# Minibinder design against a Sphingomonas VapC toxin

The target is a VapC family toxin from a type II toxin-antitoxin system of Sphingomonas.

Target sequence: MTILIDASAFVAIVRREPGCMQLAIAIDADPDRLTSSIALLKAARALGRPPAKGIAKRMVEAVRYCTALDILIVPFDAVESREATRVHDRYGKGAGHPARLNMGNGFTHACAKTHEARLLYKGDDFIHTDLG

Starting binder, the initial reference: SDDDDAEDRKAVFEALERFADTFEKVAKKAAKQGRDLTKAETKKLVEKLLEKKGIEFTERQKEKAASAAFQVIQLLILKFRHEMAQ

In silico complex, binder last:
């Protein structure tokens, strides 16, 4: 099984949101672990306090964390761009669909689709999509 | 099997919930010292906490708990490093 980890899962663990240990266990249970570069940037931005100073350093540490946990950071290539277009048309804010994905969530969703991955997330952002 | 995995996940979840405050303290200390915990150090910590709380795990459950704990602790170290860099 392949799992793609959204930023919301990392943030939930760090902030000890209700159910966060279930997310940690779910990540651990799947040996084929991915995240998107967009999701990782969102997580790195969320892990610090304002102002968002030192984002480059936060990304270095986030990449190091992924290496330590055998989480592959998948590239966003032309294949993902084409899928992100389909995701935007179906689930984007202008599509008339209840999912109302913003651009970042659309990119994350597209990366999961191109890698045939399940999406691990916390909250309601993906619940109305075919990966929710 | 799926049933064994579900029982392991439930047992590990309950233990990690009880250990969460300790994980935070350990991660904060490691961040202040400019270091990480290794997987081996994390496993020793989990085993010590299990013993202290009187929780008997199989070796399989211990490995799952240690592996999930390592993930949590490494993320917490990342967080505390960001906070200290301000």
């Amino acid at each position: 099984m392949t799992i793609l980890i959204d930023a919301s899962a990392f943030v939930a663990i760090v902030r000890r949101e209700p159910g966060c240990m279930q997310l940690a266990i779910a990540i651990d249970a799947d040996p084929d672990r991915l995240t998107s570069s967009i999701a990782l940037l969102k997580a790195a931005r969320a892990l610090g306090r304002p102002p968002a100073k030192g984002i480059a350093k936060r990304m270095v540490e986030a990449v190091r964390y992924c290496t330590a946990l055998d989480i592959l950071i998948v590239p966003f290539d032309a294949v993902e761009s084409r899928e992100a277009t389909r995701v935007h048309d179906r689930y984007g804010k202008g599509a008339g669909h209840p999912a109302r994905l913003n651009m970042g969530n659309g990119f994350t969703h597209a990366c999961a689709k191109t890698h045939e991955a399940r999406l691990l997330y916390k909250g309601d952002d993906f619940i109305h999509t075919d990966l929710g | 099997s799926d049933d064994d995995d579900a029982e392991d996940r439930k047992a590990v979840f309950e233990a990690l919930e009880r250990f969460a405050d300790t994980f935070e303290k350990v991660a904060k200390k490691a961040a202040k010292q400019g270091r990480d915990l290794t997987k081996a150090e994390t496993k020793k910590l989990v085993e010590k906490l299990l013993e202290k709380k009187g929780i008997e795990f199989t070796e399989r459950q211990k490995e799952k708990a240690a592996s999930a704990a390592f993930q949590v602790i490494q993320l917490l170290i990342l967080k505390f490093r960001h906070e200290m860099a301000q």

All structures and binding effects described here are computed estimates that only experiments could confirm.

## 1. Candidate L16V

With L16V, the binder is predicted to hold the target far more loosely. In the reference, L16 of helix 1 rests against target M21 and I25, whereas the candidate yields no reliable binding pose. The shorter valine may fail to fill this hydrophobic patch. L16 stays.

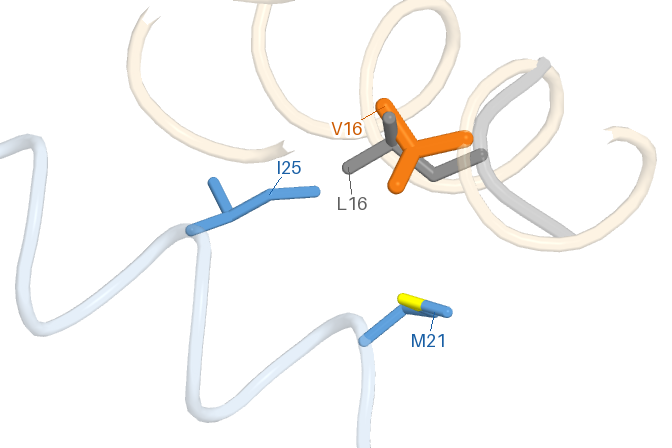
L16V beside target M21 and I25, with the candidate laid onto the reference pose (old side chain gray, new orange, target residues blue). In every panel, a dashed line is a polar contact in that particular model; the discussion ignores those that don't recur across predictions.

## 2. Candidate F13A

In silico, F13A should raise affinity greatly. Alanine at this helix 1 position still touches target M21 and Q22, so the phenyl ring may have been crowding them. In helix 3, binder L78 gains contact with target Y65, and the binder's terminal Q86 hydrogen-bonds to the backbone of target R49. The candidate becomes the reference.

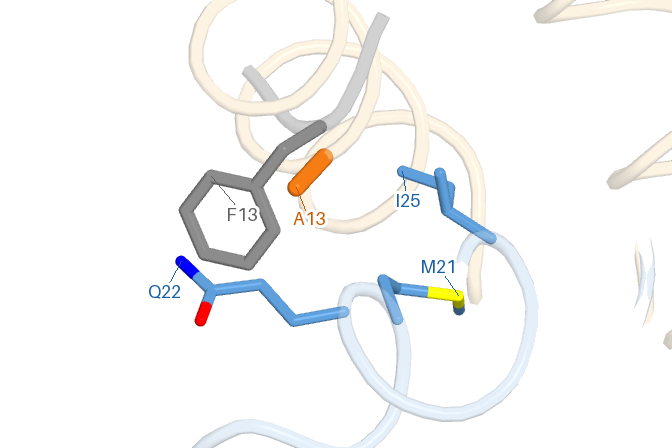
F13A with target M21, Q22 and I25.

## 3. Candidate E17N, H82L

Together, E17N and H82L likely favor complex formation. Binder position 17 keeps its contact with target M21. In helix 3, L82 gives up histidine's hydrogen bond to the target R58 backbone but retains A44, L47 and R58 and adds E61. Leucine may suit the nonpolar parts of these residues, although neither replacement is isolated. Both are carried forward.

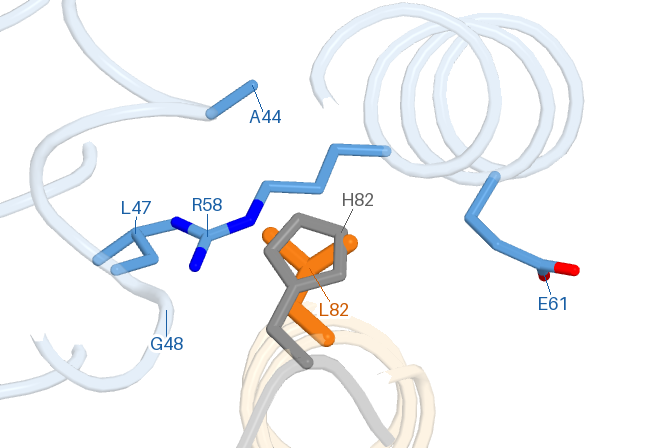
H82L among target A44, L47, G48, R58 and E61.

## 4. Candidate K79D, E83D

The predicted effect of K79D with E83D is strongly unfavorable for binding. In the reference, K79 of helix 3 lies against target V14 and E83 forms a salt bridge with target R49. The candidate adopts a different pose, where both aspartates pair with target R45 and D79 touches L41. These short acidic side chains apparently cannot sustain the original arrangement. The reference stands.

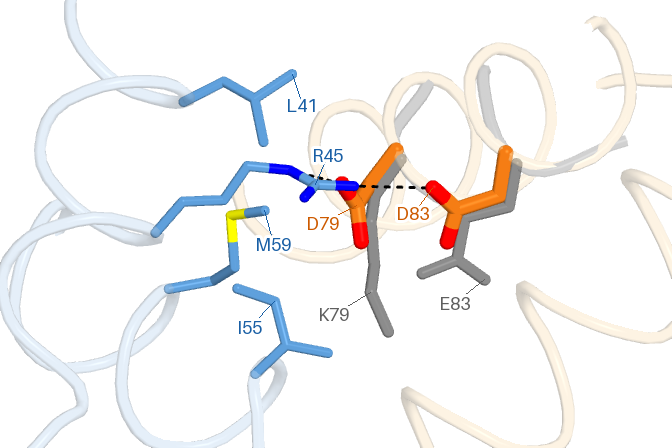
K79D and E83D near target L41, R45, I55 and M59, with the old binder laid onto the new pose.

## 5. Candidate L82I

Incorporating L82I is expected to leave affinity about the same. Isoleucine keeps target L47 and R58 but loses A44 and E61, while binder L78 picks up L47 and E83 loses its salt bridge. The site seems to accept either aliphatic shape. The reference keeps L82.

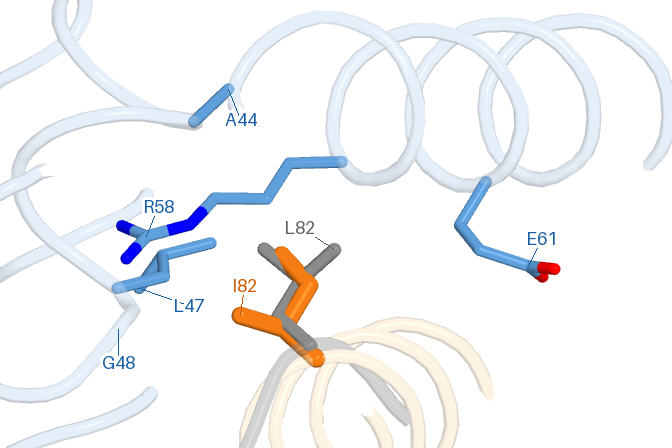
L82I among target A44, L47, G48, R58 and E61.

## 6. Candidate A13F, N17D

With A13F and N17D applied, predicted binding is greatly reduced. The restored phenylalanine touches target M21 as well as Q22, while D17 all but loses asparagine's contact with M21. The result agrees with the earlier benefit of removing this ring, though the aspartate may share responsibility. Neither replacement is kept.

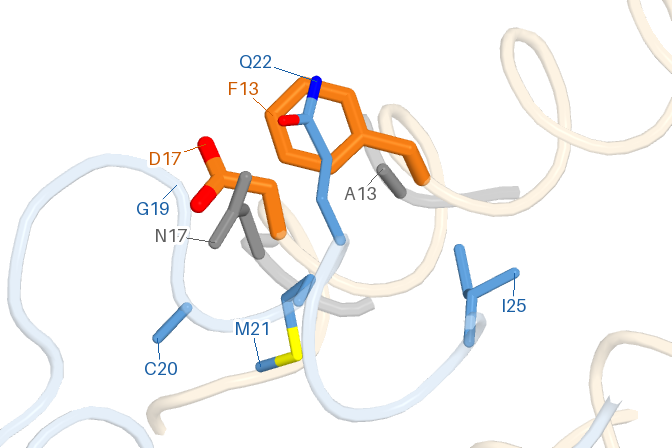
A13F and N17D near target G19, C20, M21, Q22 and I25.

## 7. Candidate A13P, E83T

Carrying A13P and E83T, the binder is predicted to bind much like the reference. Proline keeps target Q22 and adds I25, so a compact residue appears tolerable even when it is a poor helix former. T83 trades the salt bridge to target R49 for contact with G48. Gains and losses may cancel, and the reference is unchanged.

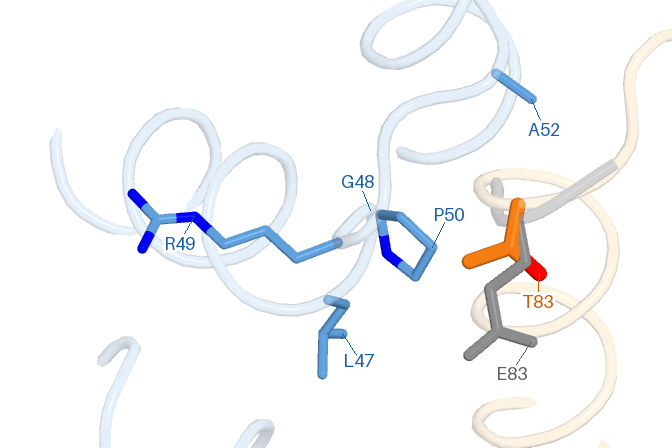
E83T beside target L47, G48, R49, P50 and A52.

## 8. Candidate S67G, Q71R

In silico, S67G with Q71R should raise affinity. In helix 3, glycine forfeits serine's hydrogen bond to target D28, but R71 forms a salt bridge with that aspartate, touches I27 and hydrogen-bonds to the L69 backbone. These interactions plausibly outweigh the proximity of the positively charged target R33, though the arginine is not tested alone. This candidate becomes the reference.

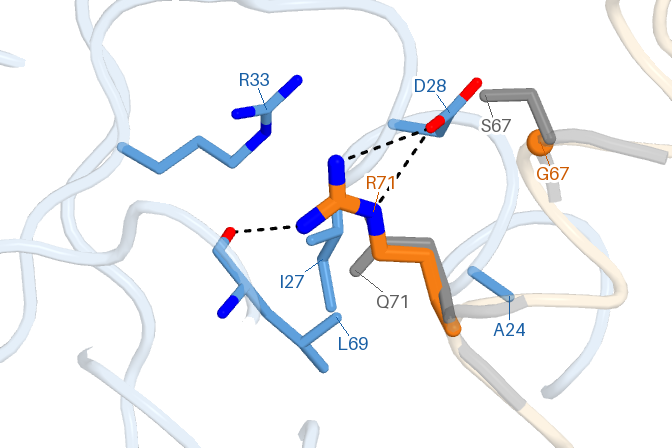
Q71R and S67G near target A24, I27, D28, R33 and L69.

## 9. Candidate R9K, K10E

The pair R9K and K10E likely leaves complex formation essentially unaffected. Early in helix 1, lysine lies against target I25 as arginine did, presumably through its similar aliphatic stem. K10 only grazes target Q22 and E10 has no lasting contact, so the charge reversal has little to disturb. Neither is adopted.

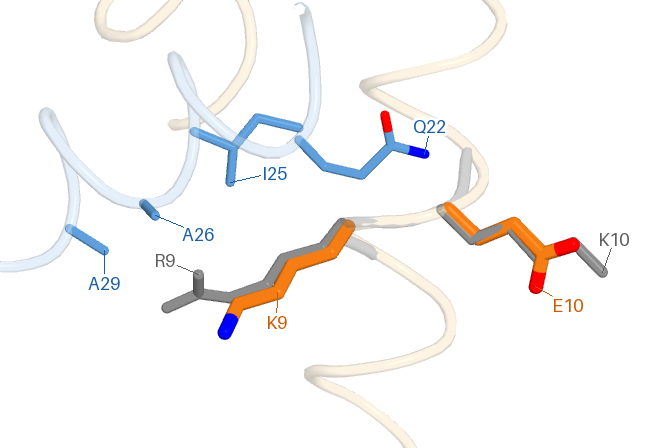
R9K and K10E near target Q22, I25, A26 and A29.

## 10. Candidate N17S, I77T, L82I

The computed effect of N17S, I77T and L82I is favorable for binding. S17 largely withdraws from target M21, and I82 keeps L47 and R58. In helix 3, T77 meets target Y65, where isoleucine had no stable partner. Binder loop residue D36 also gains a hydrogen bond to Y65, and K39 of helix 2 pairs with target D70. Since L82I alone was neutral earlier, the benefit may come from the other replacements. All three are carried forward.

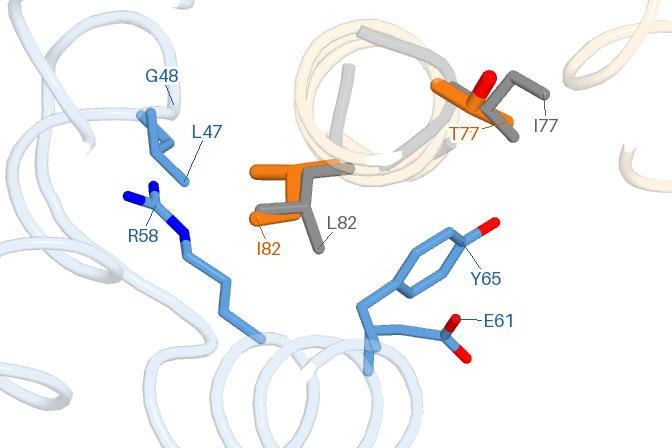
L82I and I77T with target L47, G48, R58, E61 and Y65.

## 11. Candidate V72K, E83V

Incorporating V72K and E83V is predicted to reduce affinity sharply. In the reference, V72 of helix 3 sits against target I13 and E83 makes a backbone hydrogen bond with target R49; the candidate has no dependable pose. Placing a charge against hydrophobic I13 is the likelier cause, given that position 83 previously tolerated threonine. The reference stands.

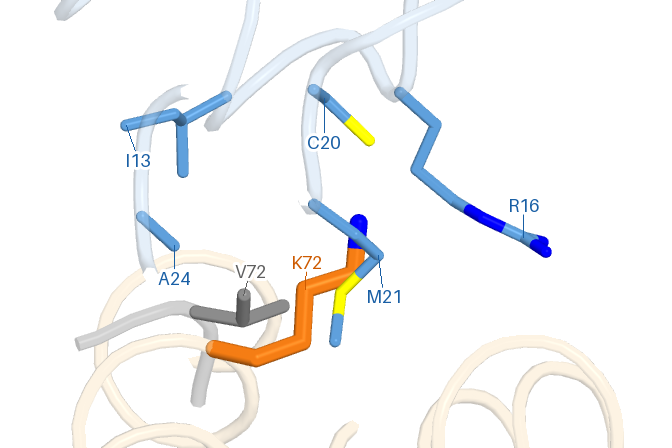
V72K near target I13, R16, C20, M21 and A24.

## 12. Candidate F23L, L75G, I82Y

With F23L, L75G and I82Y applied, binding is presumably reduced. Binder position 23 loses only a faint contact with target M21, and Y82 retains L47 and R58 while adding a hydrogen bond to the R58 backbone. Glycine, however, removes the side chain that filled the space by target F10, I13 and L69, and may loosen helix 3. That is a plausible cause, though unproven. None is retained.

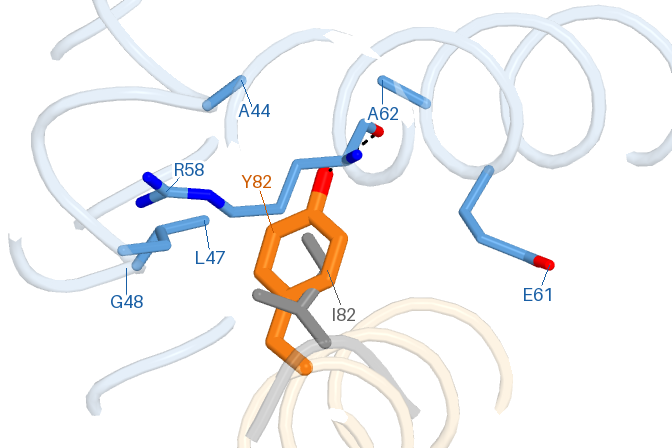
I82Y among target A44, L47, G48, R58, E61 and A62.

## 13. Candidate E24T

With E24T, the binder is expected to bind about as tightly as the reference. The helix 1 glutamate forms a salt bridge with target R16, which threonine scarcely reaches. The bridge seems dispensable, perhaps because binder D21 also pairs with R16. E24 remains.

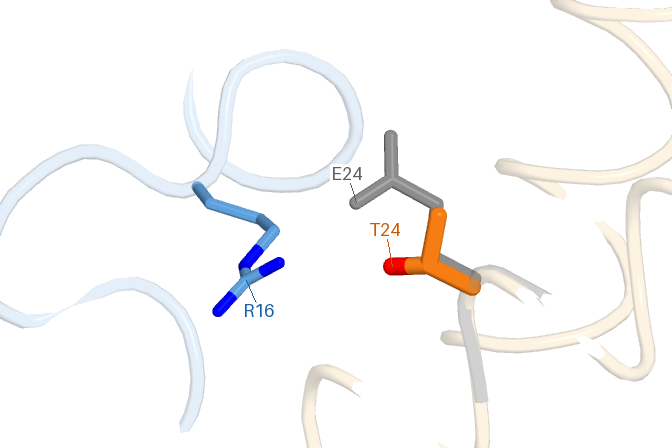
E24T beside target R16.

## 14. Candidate A20M, F70G

In silico, A20M with F70G should lower affinity. In helix 1, methionine settles against target R16 and M21, which alanine only brushes. In helix 3, glycine abandons phenylalanine's contact with target L69. Binder L16 also loses target I25, and D36 loses its polar links to target R64 and Y65. Either the missing ring or the added bulk could be responsible, and both replacements are dropped.

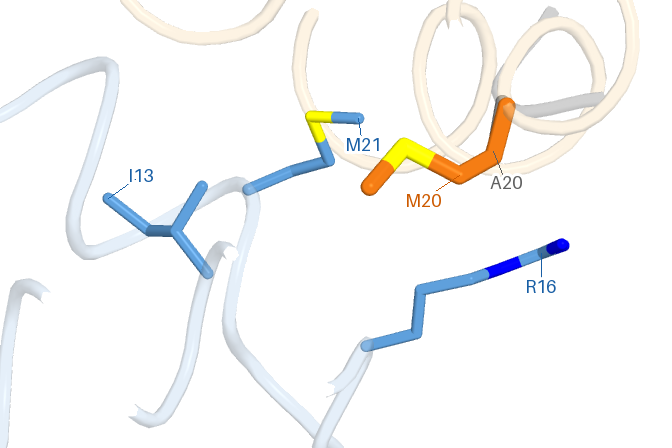
A20M near target I13, R16 and M21.

## 15. Candidate V12D, A20M

The combination of V12D and A20M likely disfavors complex formation. V12 of helix 1 rests on target I25, a hydrophobic partner that aspartate hardly contacts. M20 touches target R16, C20 and M21, but binder L16 again loses I25. Methionine may be displacing helix 1, although its effect cannot be separated from the aspartate's. The reference is retained.

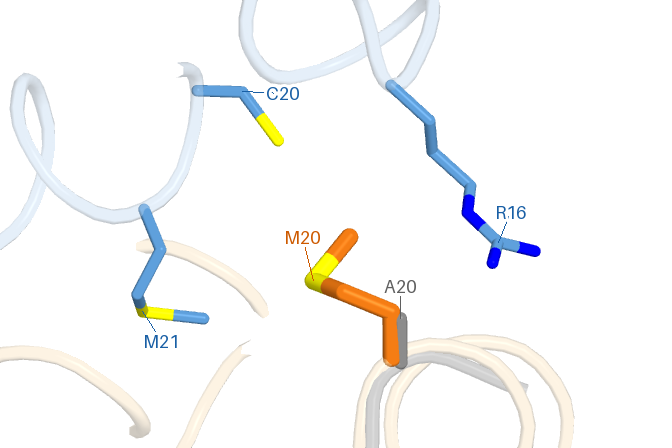
A20M against target R16, C20 and M21.

## 16. Candidate G67S, R71Q

The predicted effect of G67S with R71Q is strongly unfavorable for binding. Serine recovers its hydrogen bond to target D28, and glutamine still touches I27, D28 and L69, but arginine's salt bridge and backbone hydrogen bond disappear. Binder D36 and K39 also lose target Y65 and D70, respectively. This reversal supports the value of the G67 and R71 pair, which stays.

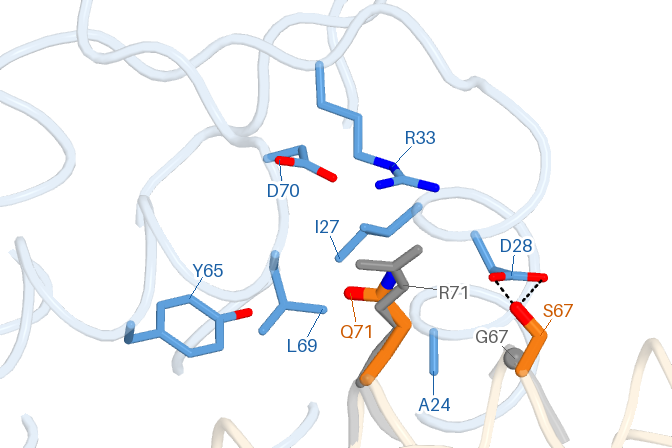
R71Q and G67S near target A24, I27, D28, R33, Y65, L69 and D70.

## Final design and target preferences

The best design is candidate 10, which differs from the start by F13A, E17S, S67G, Q71R, I77T and H82I. It is predicted to bind far better than the starting binder, with a confidently modelled interface.

Final sequence: SDDDDAEDRKAVAEALSRFADTFEKVAKKAAKQGRDLTKAETKKLVEKLLEKKGIEFTERQKEKAAGAAFRVIQLLTLKFRIEMAQ

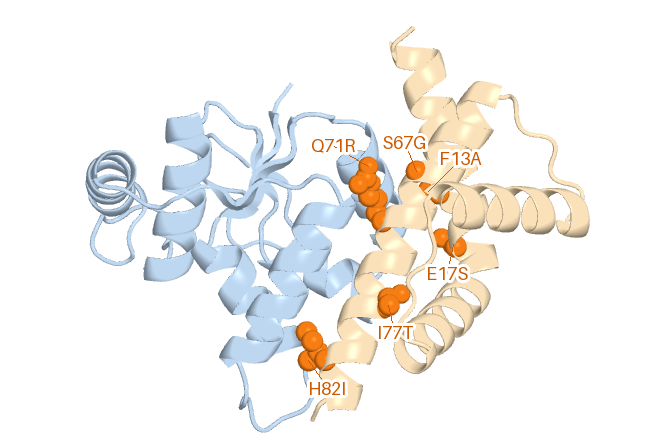
The whole final complex, with the target pale blue, the binder pale orange and side chains that differ from the start as orange spheres.

The predictions favor a hydrophobic core shared by two binder helices. Helix 1 covers target M21 and I25 using V12 and L16, and prefers a compact residue at position 13. In helix 3, F70, V72, L75 and L78 meet target F10, I13, L47, Y65 and L69, while leucine or isoleucine at position 82 fits against target L47 and R58.

Around this core, the models favor binder R71, accompanied by G67, opposite target D28. The best design also places binder T77 and D36 against target Y65 and K39 against target D70, though their separate contributions are unknown. Binder positions 9, 10 and 24 appear more permissive.

The clearest things to avoid are valine at binder position 16 and phenylalanine at 13. Evidence from combined replacements also argues against charges at 12 or 72, glycine at 70 or 75, methionine at 20, and aspartates at both 79 and 83.